# Editing an antibody Fv against a bacterial histidine kinase

The starting design is an antibody Fv modelled against a bacterial histidine kinase, possibly a single domain of it. Its structures and binding outcomes are all model predictions, and experiments might show something different.

Target sequence: MPRISDKVATAVYRITQESLTNVARHSGASRVDVFLRADDGALLLTVEDDGRGFDPDRLGESGGLGVIGMRERASLIGGTLSIGSRPGGGVRIDLNVPLDVAQGEPA

Starting design: VH: EVQLQQSGAELVKPGASVKLSCKASGYTFTEYYMHWVKQRPGRGLEWIGRINPRNGEAKYNLKFKSKATLTVDKPSSTAYMQLSSLTSEDSAVYYCARLSSDYRNPSAYWGQGTTLTVSS VL: QAVVTQESALTTSPGETVTLTCRSSTGAITTSDYVNWVQEKPRHLFTGLIGGTSNRIPGVPARFSGSLIGNKAALTITGAQTEDEAIYFCALRTEDSLVFGGGTKLTVL

The predicted pose of the binder on its target:
């Protein structure tokens, strides 16, 4: 694991925490996997669960996942966040932070 | 059994308004967005907008924002689309659709379509 | 202002595997686009096949599957049948909108 600035480490922690809160409160999942790795010049966080997933057409779901806040945190550290359905069910969240940004001092 | 039953065909004059309906049954009407879609021959499918049947809030494709008005009547589980200032460009088949991307119970229900003909 | 592009027409034979694709002008299609696939048969008969990229709708034959391949969404029909002759639309579902592809006419000969 390469060295990571305090700003980036805090954002990764908060995004992981919000993701796990979503699993605990909303997914009905029996399993969640968290992966943090460096690959192809980027710091990559993946959170996957095996729950019911996010459904953009079911009322009341989008506001309860904190997606806007997680995307804002990702943007502040130069990263990108995606959220979607996994193949086979559940939700997958991916955060990608370029390593040149992840290792630098925050501005 | 989920069904979306749309109102019958309409023949109207240019400049008039028309209100199309979509009655939902077999599910809780206020749990899902309702979409409206336009189909003209050779033009594929165009999304008009969708409505939150719980609170009546609608979002529109910008192309249709001054043309279409979406409403609901919760007691009858019916969605409505009013089309105003009709021209021949509004002649089409119009559908309501209820979608769900839920992993365990995905669904896509389409109404049978309502044919609108605008003719002088 | 996404433009969603599909093959205009494809021809296959009974028993063959055919893959229809769906491409976005704004970039790679991901699971965040919640891709839907819908079949249109004559007299405006619309049947949903796939929701959320790969989730087969109950009652849809197992020969239909949805996936992501490279930057595209794909609908694969494994062992096509004559009744599969139809027009197939993909749609990308975003928070505020639904964007349809132009549709693929599948002919089964």

Binder residues are marked HC (heavy chain) or LC (light chain), and all other residues belong to the target. Numbering is sequential along each chain, not by an antibody scheme.

The Fv sits mainly on the target loop from Phe54 to Leu59. HC Ser100 and HC Ser101 hydrogen-bond to Asp55, while HC Tyr33, HC His35 and LC Arg93 gather around Asp57. HC Glu31 forms a salt bridge with Arg58, and CDR-H2 rests against Leu59.

## Round 1: LC p.Asp33Asn

LC Asp33, in CDR-L1, has no consistent target contact. Replacing its acid with an amide is predicted to be harmless but brings no gain, so the start remains the running best. The asparagine finds no steady partner either, which may explain the tie, although LC Arg93 loses its hydrogen bond to the Pro56 backbone.

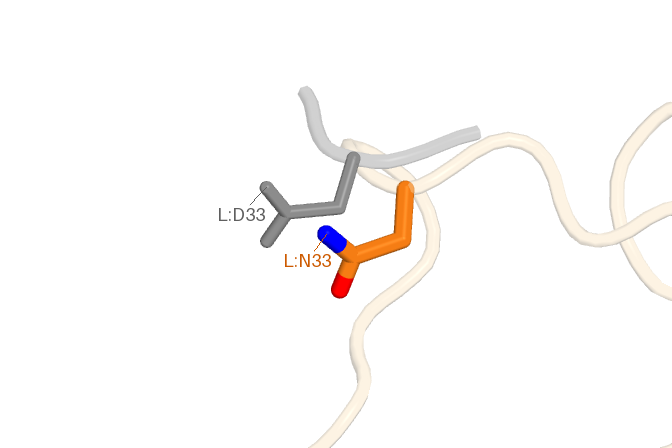
LC p.Asp33Asn, with the old side chain gray and the new one orange; target residues, blue in close-ups, are too distant to appear here. Each close-up shows one of several predicted models, with close polar atoms joined by dashes; the text follows the consensus of the predictions, so the two can differ.

## Round 2: HC p.Ser101His + LC p.Tyr34Ala

HC Ser101 in CDR-H3 makes a backbone hydrogen bond to Asp55, and LC Tyr34 in CDR-L1 lies against Phe54 and Pro56. Computed binding goes up sharply, and both edits enter the running best.

The histidine keeps the backbone bond, packs along Asp55, Pro56 and Asp57, and hydrogen-bonds to Asp57. The alanine only grazes Pro56, Ser85 and Arg86. The pose also shifts: HC Tyr103 leaves Gly88 and Gly89 to join HC Asp102 against Pro87, and LC Thr30 gains a hydrogen bond to Glu48. Adding one ring while removing another may let the Fv settle more snugly, but neither edit can be credited alone.

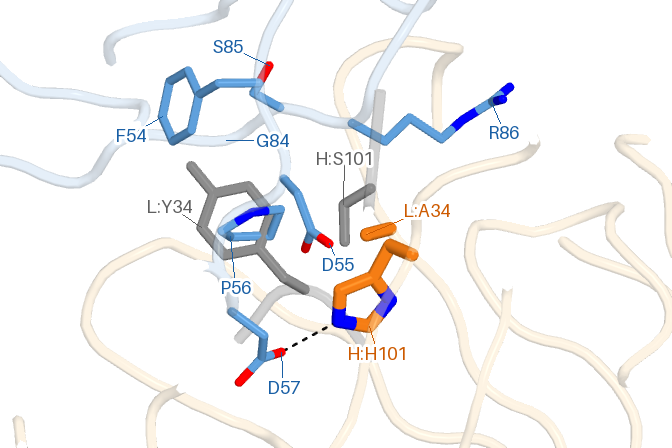
HC p.Ser101His + LC p.Tyr34Ala, with target Phe54 to Asp57 and Gly84 to Arg86.

## Round 3: LC p.Gly52Asn

LC Gly52 in CDR-L2 hydrogen-bonds to Arg86 through its backbone. The variant scores below the running best and is dropped. Asparagine keeps that bond, packs against Arg86, and adds hydrogen bonds to Arg86 and the Pro87 backbone. However, HC Asp102 leaves Pro87, and LC Asp33 loses a backbone bond to Arg86. The new contacts seem to displace more useful ones.

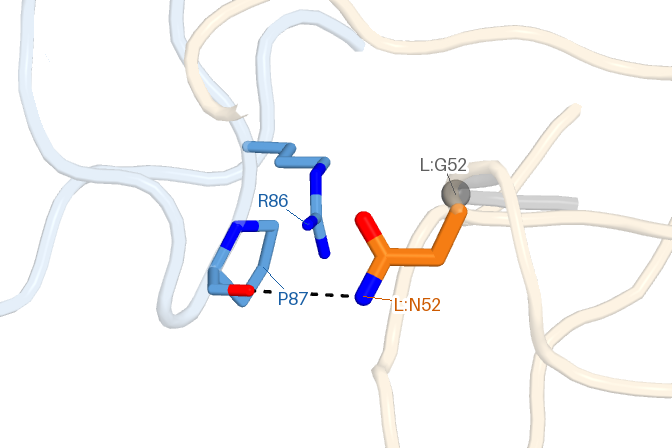
LC p.Gly52Asn beside target Arg86 and Pro87.

## Round 4: HC p.Asp102Thr

HC Asp102 in CDR-H3 touches Pro87 and lies near two other acids, Asp55 and Glu61. The edit is predicted to be very harmful, so aspartate stays. The variant cannot be placed reliably on the target. Removing a like charge would ordinarily ease repulsion, and the contacts do not explain this loss.

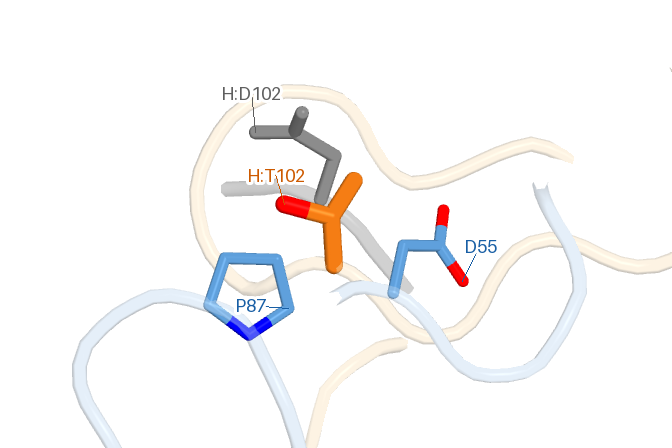
HC p.Asp102Thr laid onto the earlier design's pose, with target Asp55 and Pro87.

## Round 5: LC p.Ala34His

LC Ala34 lightly brushes Pro56, Ser85 and Arg86. With histidine, computed binding goes down steeply, and alanine is kept. No dependable pose emerges. Since both tyrosine and histidine here belong to lower-scoring designs, the shifted pose may leave too little room for a ring.

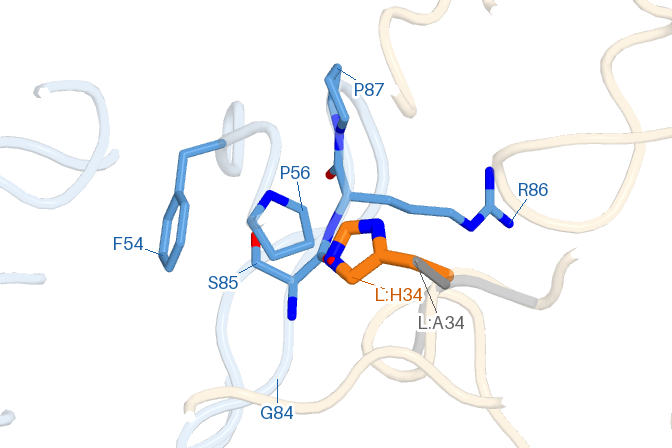
LC p.Ala34His overlaid on the earlier pose, near target Phe54, Pro56 and Gly84 to Pro87.

## Round 6: LC p.Thr30Asp + LC p.Ser32Asn

In CDR-L1, LC Thr30 hydrogen-bonds to Glu48 and Arg92. LC Ser32 bonds to Glu48 and the backbones of Ser85 and Gly89, and touches Arg92. The pair scores far below the running best and is discarded.

The aspartate has no stable contact, and the asparagine packs against Val91 and Arg92 without serine's hydrogen bonds. LC Thr31 also loses Gly89, and HC Asp102 loses Pro87. Repulsion from Glu48, the larger amide, or both could be unsettling the loop.

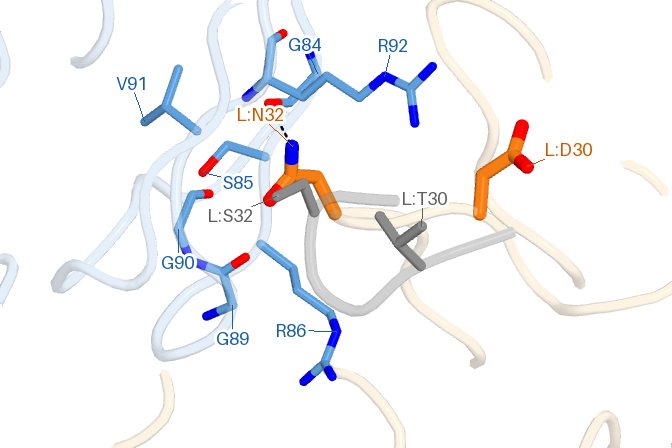
LC p.Thr30Asp + LC p.Ser32Asn, with target Gly84 to Arg86 and Gly89 to Arg92.

## Round 7: HC p.Ser100Arg

HC Ser100 in CDR-H3 hydrogen-bonds to Asp55. Arginine is predicted to be strongly harmful and is not adopted. The resulting pose is uncertain. Although arginine could in principle pair with Asp55, it may be too long for a site where serine already reaches the acid.

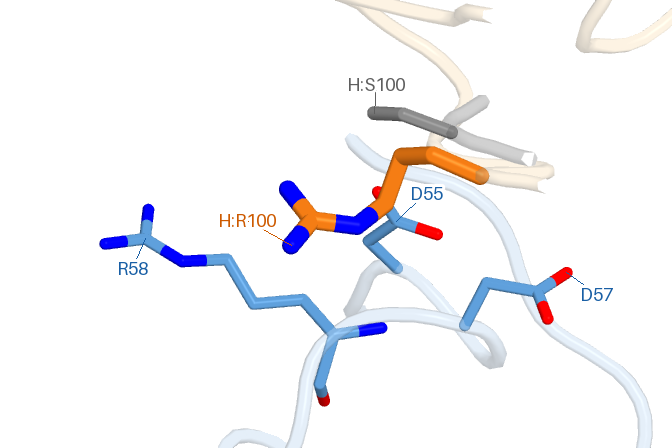
HC p.Ser100Arg placed on the earlier pose, with target Asp55, Asp57 and Arg58.

## Round 8: HC p.Arg54Gly + LC p.Asp96Gly

HC Arg54 in CDR-H2 leans on Leu59, and LC Asp96 in CDR-L3 forms a salt bridge with Arg71. Computed binding goes far down, leaving the running best unchanged. There is no trustworthy pose to inspect. Glycine removes both side chains and probably loosens both loops, but the two effects cannot be separated.

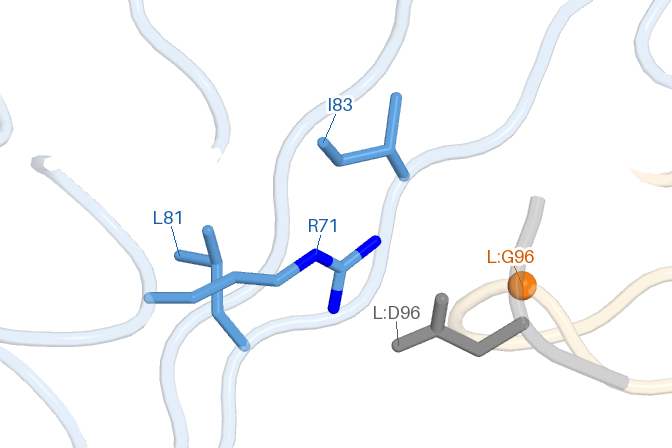
LC p.Asp96Gly laid onto the earlier pose, with target Arg71, Leu81 and Ile83.

## Round 9: HC p.His101Thr

HC His101 lies along Asp55, Pro56 and Asp57 and hydrogen-bonds to both acids. Threonine scores far below it, so histidine remains. The variant has no reliable placement. A short, branched side chain probably cannot cover this stretch as the ring does, which supports a role for histidine in the round 2 gain.

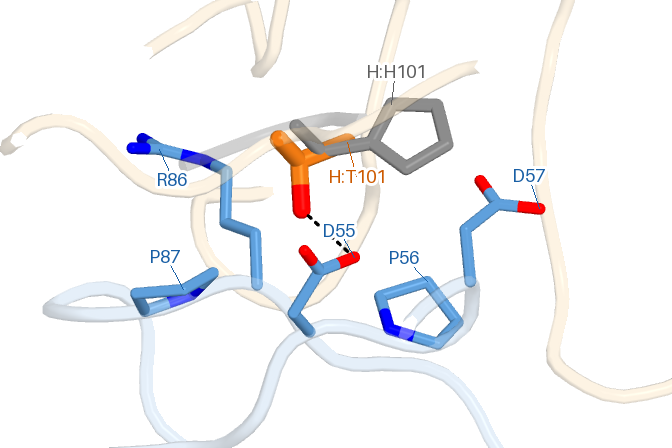
HC p.His101Thr, with target Asp55 to Asp57, Arg86 and Pro87.

## Round 10: HC p.Leu99Phe + LC p.Glu95Met

HC Leu99 in CDR-H3 just reaches Asp57. LC Glu95 in CDR-L3 forms a salt bridge with Arg71 and meets Ile83 through packing and a backbone hydrogen bond. Together the edits are predicted to be helpful, and both join the running best.

Phenylalanine still only skims Asp57. Methionine gives up the salt bridge, keeps both Ile83 contacts and adds packing against Ser62. A flexible nonpolar chain may suit this patch, though phenylalanine could also contribute by supporting CDR-H3.

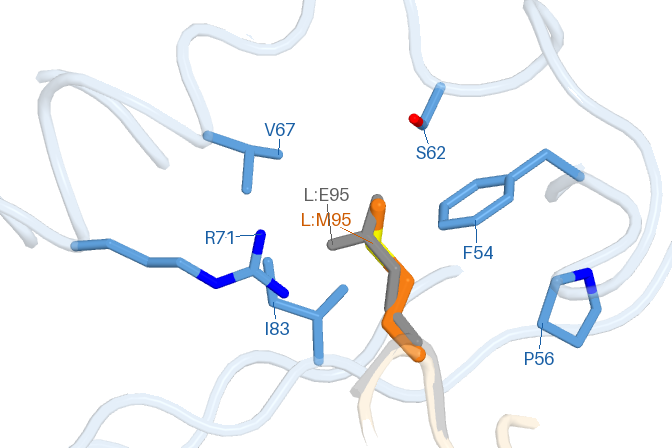
LC p.Glu95Met among target Phe54, Pro56, Ser62, Val67, Arg71 and Ile83.

## Round 11: HC p.Glu31Asp + LC p.Met95Glu

HC Glu31 in CDR-H1 pairs with Arg58 and shares a backbone hydrogen bond with Leu59, while LC Met95 contacts Ser62 and Ile83. Computed binding goes down, and neither edit is kept.

The shorter aspartate retains the backbone bond but loses the Arg58 salt bridge. Glutamate regains Arg71 but does not pack against Ser62 or Ile83, and LC Ser32 loses packing with Glu48 and Val91. This fits a preference for methionine, although the lost Arg58 bridge could also account for it.

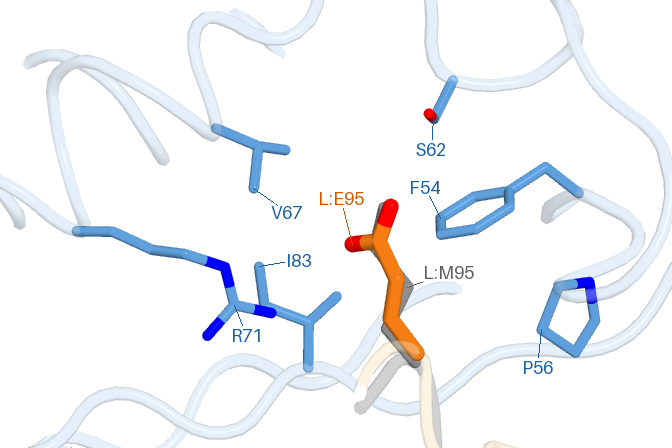
LC p.Met95Glu among target Phe54, Pro56, Ser62, Val67, Arg71 and Ile83.

## Round 12: LC p.Thr31His

LC Thr31 in CDR-L1 makes a backbone hydrogen bond to Arg86, touches Gly89 and bonds to that glycine's backbone. The variant scores above the running best and takes its place. Histidine preserves both hydrogen bonds and now packs against Glu48 and Asp50. Its polar ring likely helps by covering this acidic patch while leaving the loop anchored.

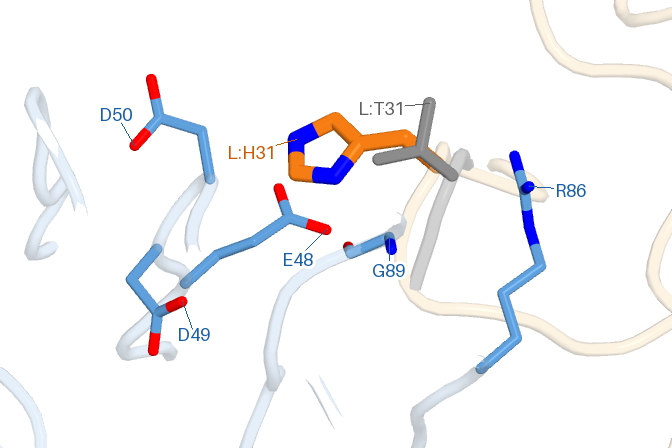
LC p.Thr31His, with target Glu48 to Asp50, Arg86 and Gly89.

## Round 13: HC p.Thr30Tyr + LC p.Thr53Trp

HC Thr30 in CDR-H1 has marginal contact with Leu59, and LC Thr53 in CDR-L2 rests on Arg86. The pair is predicted to be harmful and is set aside. Neither aromatic gains a partner, while LC Ser32 loses Val91 and LC Asp33 loses its backbone bond to Arg86. The added bulk may disturb CDR-L1, though which edit is responsible is unclear.

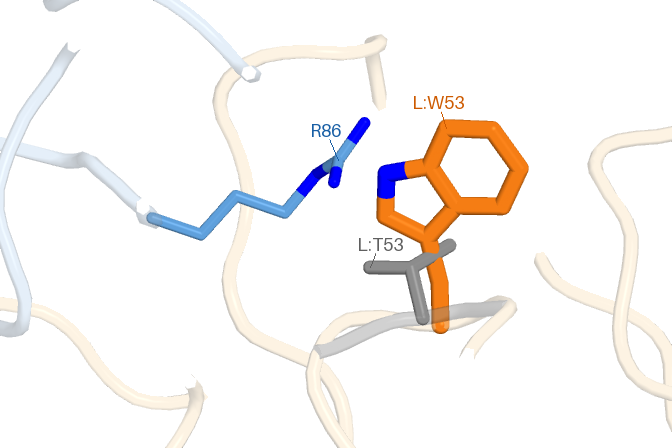
LC p.Thr53Trp beside target Arg86.

## Round 14: LC p.Thr30Gln + LC p.His31Gln

LC Thr30 packs against Glu48 and hydrogen-bonds to it and Arg92. LC His31 covers Glu48 and Asp50 and bonds to Arg86 and Gly89. With two glutamines, computed binding goes down, so the running best stands.

LC Gln30 keeps only the Arg92 bond, and LC Gln31 bonds to Arg86 and touches Gly89. LC Ser32 also loses some packing and a bond to Gly89. Neither glutamine engages the acidic patch, a plausible cause of the decline.

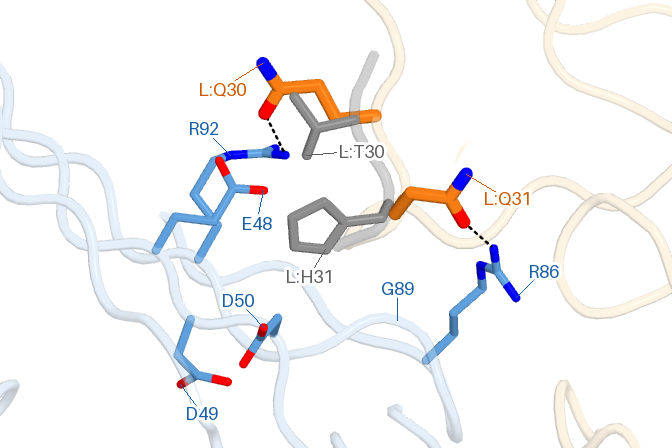
LC p.Thr30Gln + LC p.His31Gln, with target Glu48 to Asp50, Arg86, Gly89 and Arg92.

## Round 15: HC p.Tyr32Phe + LC p.Ser54Gly

HC Tyr32 in CDR-H1 lies against Arg58, and LC Ser54 in CDR-L2 scarcely meets Arg86. The variant scores about level with the running best and is not carried forward. Phenylalanine preserves the Arg58 packing, while glycine has no lasting contact. Neither hydroxyl appears to contribute much.

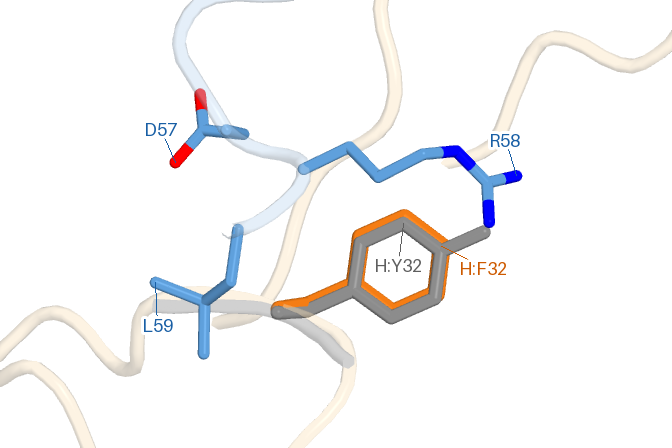
HC p.Tyr32Phe, with target Asp57, Arg58 and Leu59.

## Round 16: LC p.Thr30Leu

LC Thr30 links Glu48 and Arg92 by hydrogen bonds. Leucine is predicted to be harmful, and threonine stays. Leucine packs against Arg92 but makes neither bond, probably because it lacks a hydroxyl. LC His31 slips off Glu48 and Asp50, and LC Ser32 loses its Glu48 packing. Farther away, LC Met95 gains Phe54, and HC Asp102 approaches the like-charged Glu61.

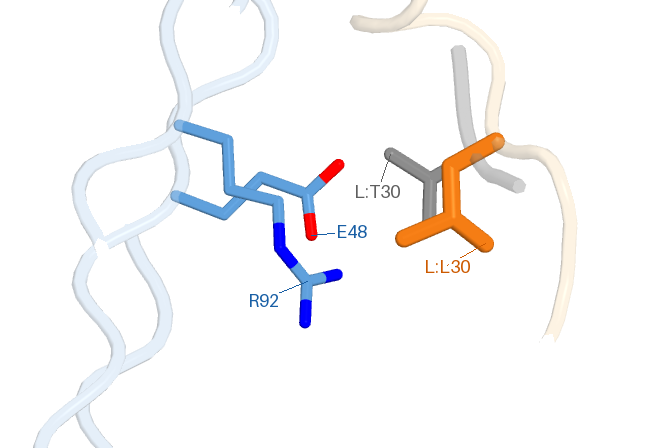
LC p.Thr30Leu beside target Glu48 and Arg92.

## Round 17: LC p.Thr30Ile

The same LC Thr30, bonded to Glu48 and Arg92, becomes isoleucine, which shares its branched shape. Computed binding goes down, and the edit is dropped. Isoleucine only packs against Arg92. LC Ser32 loses Glu48, LC His31 loses Asp50, and HC Asp102 again nears Glu61. Branching evidently cannot stand in for the hydroxyl.

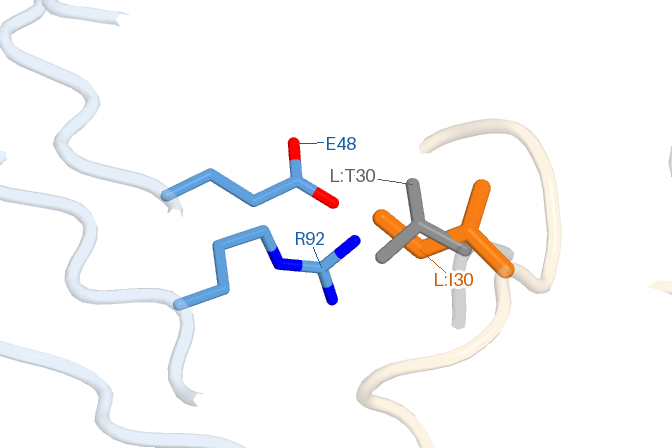
LC p.Thr30Ile beside target Glu48 and Arg92.

## The final design and what this target wants

The best design overall comes from round 12 and carries HC p.Leu99Phe + HC p.Ser101His + LC p.Thr31His + LC p.Tyr34Ala + LC p.Glu95Met. Its computed binding is far above that of the start, and its interface is predicted with confidence.

Final design: VH: EVQLQQSGAELVKPGASVKLSCKASGYTFTEYYMHWVKQRPGRGLEWIGRINPRNGEAKYNLKFKSKATLTVDKPSSTAYMQLSSLTSEDSAVYYCARFSHDYRNPSAYWGQGTTLTVSS VL: QAVVTQESALTTSPGETVTLTCRSSTGAITHSDAVNWVQEKPRHLFTGLIGGTSNRIPGVPARFSGSLIGNKAALTITGAQTEDEAIYFCALRTMDSLVFGGGTKLTVL

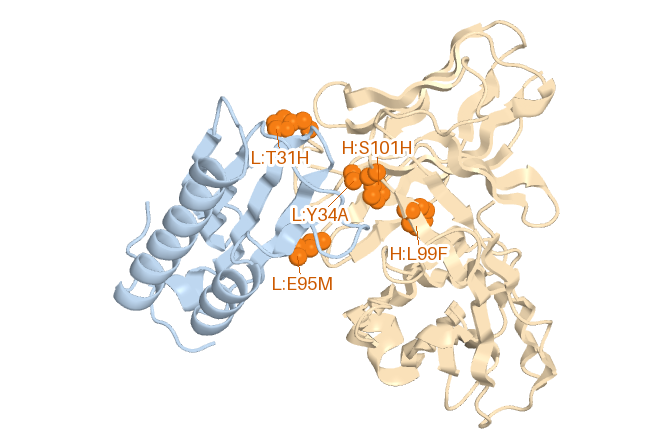
The final complex, with the target pale blue, the binder pale orange and side chains that differ from the start as orange spheres.

Along the target loop from Asp55 to Leu59, the predictions favor histidine at HC 101 and a small hydrogen-bonding residue at HC 100. HC Tyr33, HC His35 and LC Arg93 hold Asp57, and CDR-H2 covers Leu59. Arg58 is met by an acid long enough to reach it, HC Glu31, and by an aromatic ring at HC 32.

Around Glu48, Asp50 and Arg92, they favor a polar CDR-L1: a hydroxyl at LC 30, histidine at LC 31 and probably serine at LC 32, with a small side chain at LC 34. Less certainly, since the evidence comes from paired edits, they favor methionine at LC 95, which in the final model contacts Ser62, Val67 and Ile83, and an acid at LC 96 for Arg71.

The predictions argue against larger residues at HC 100, LC 34 and LC 52, nonpolar residues at LC 30, threonine at HC 101 or HC 102, and glycines at HC 54 and LC 96 together. They tend to reward a new contact when the neighboring hydrogen bonds survive it.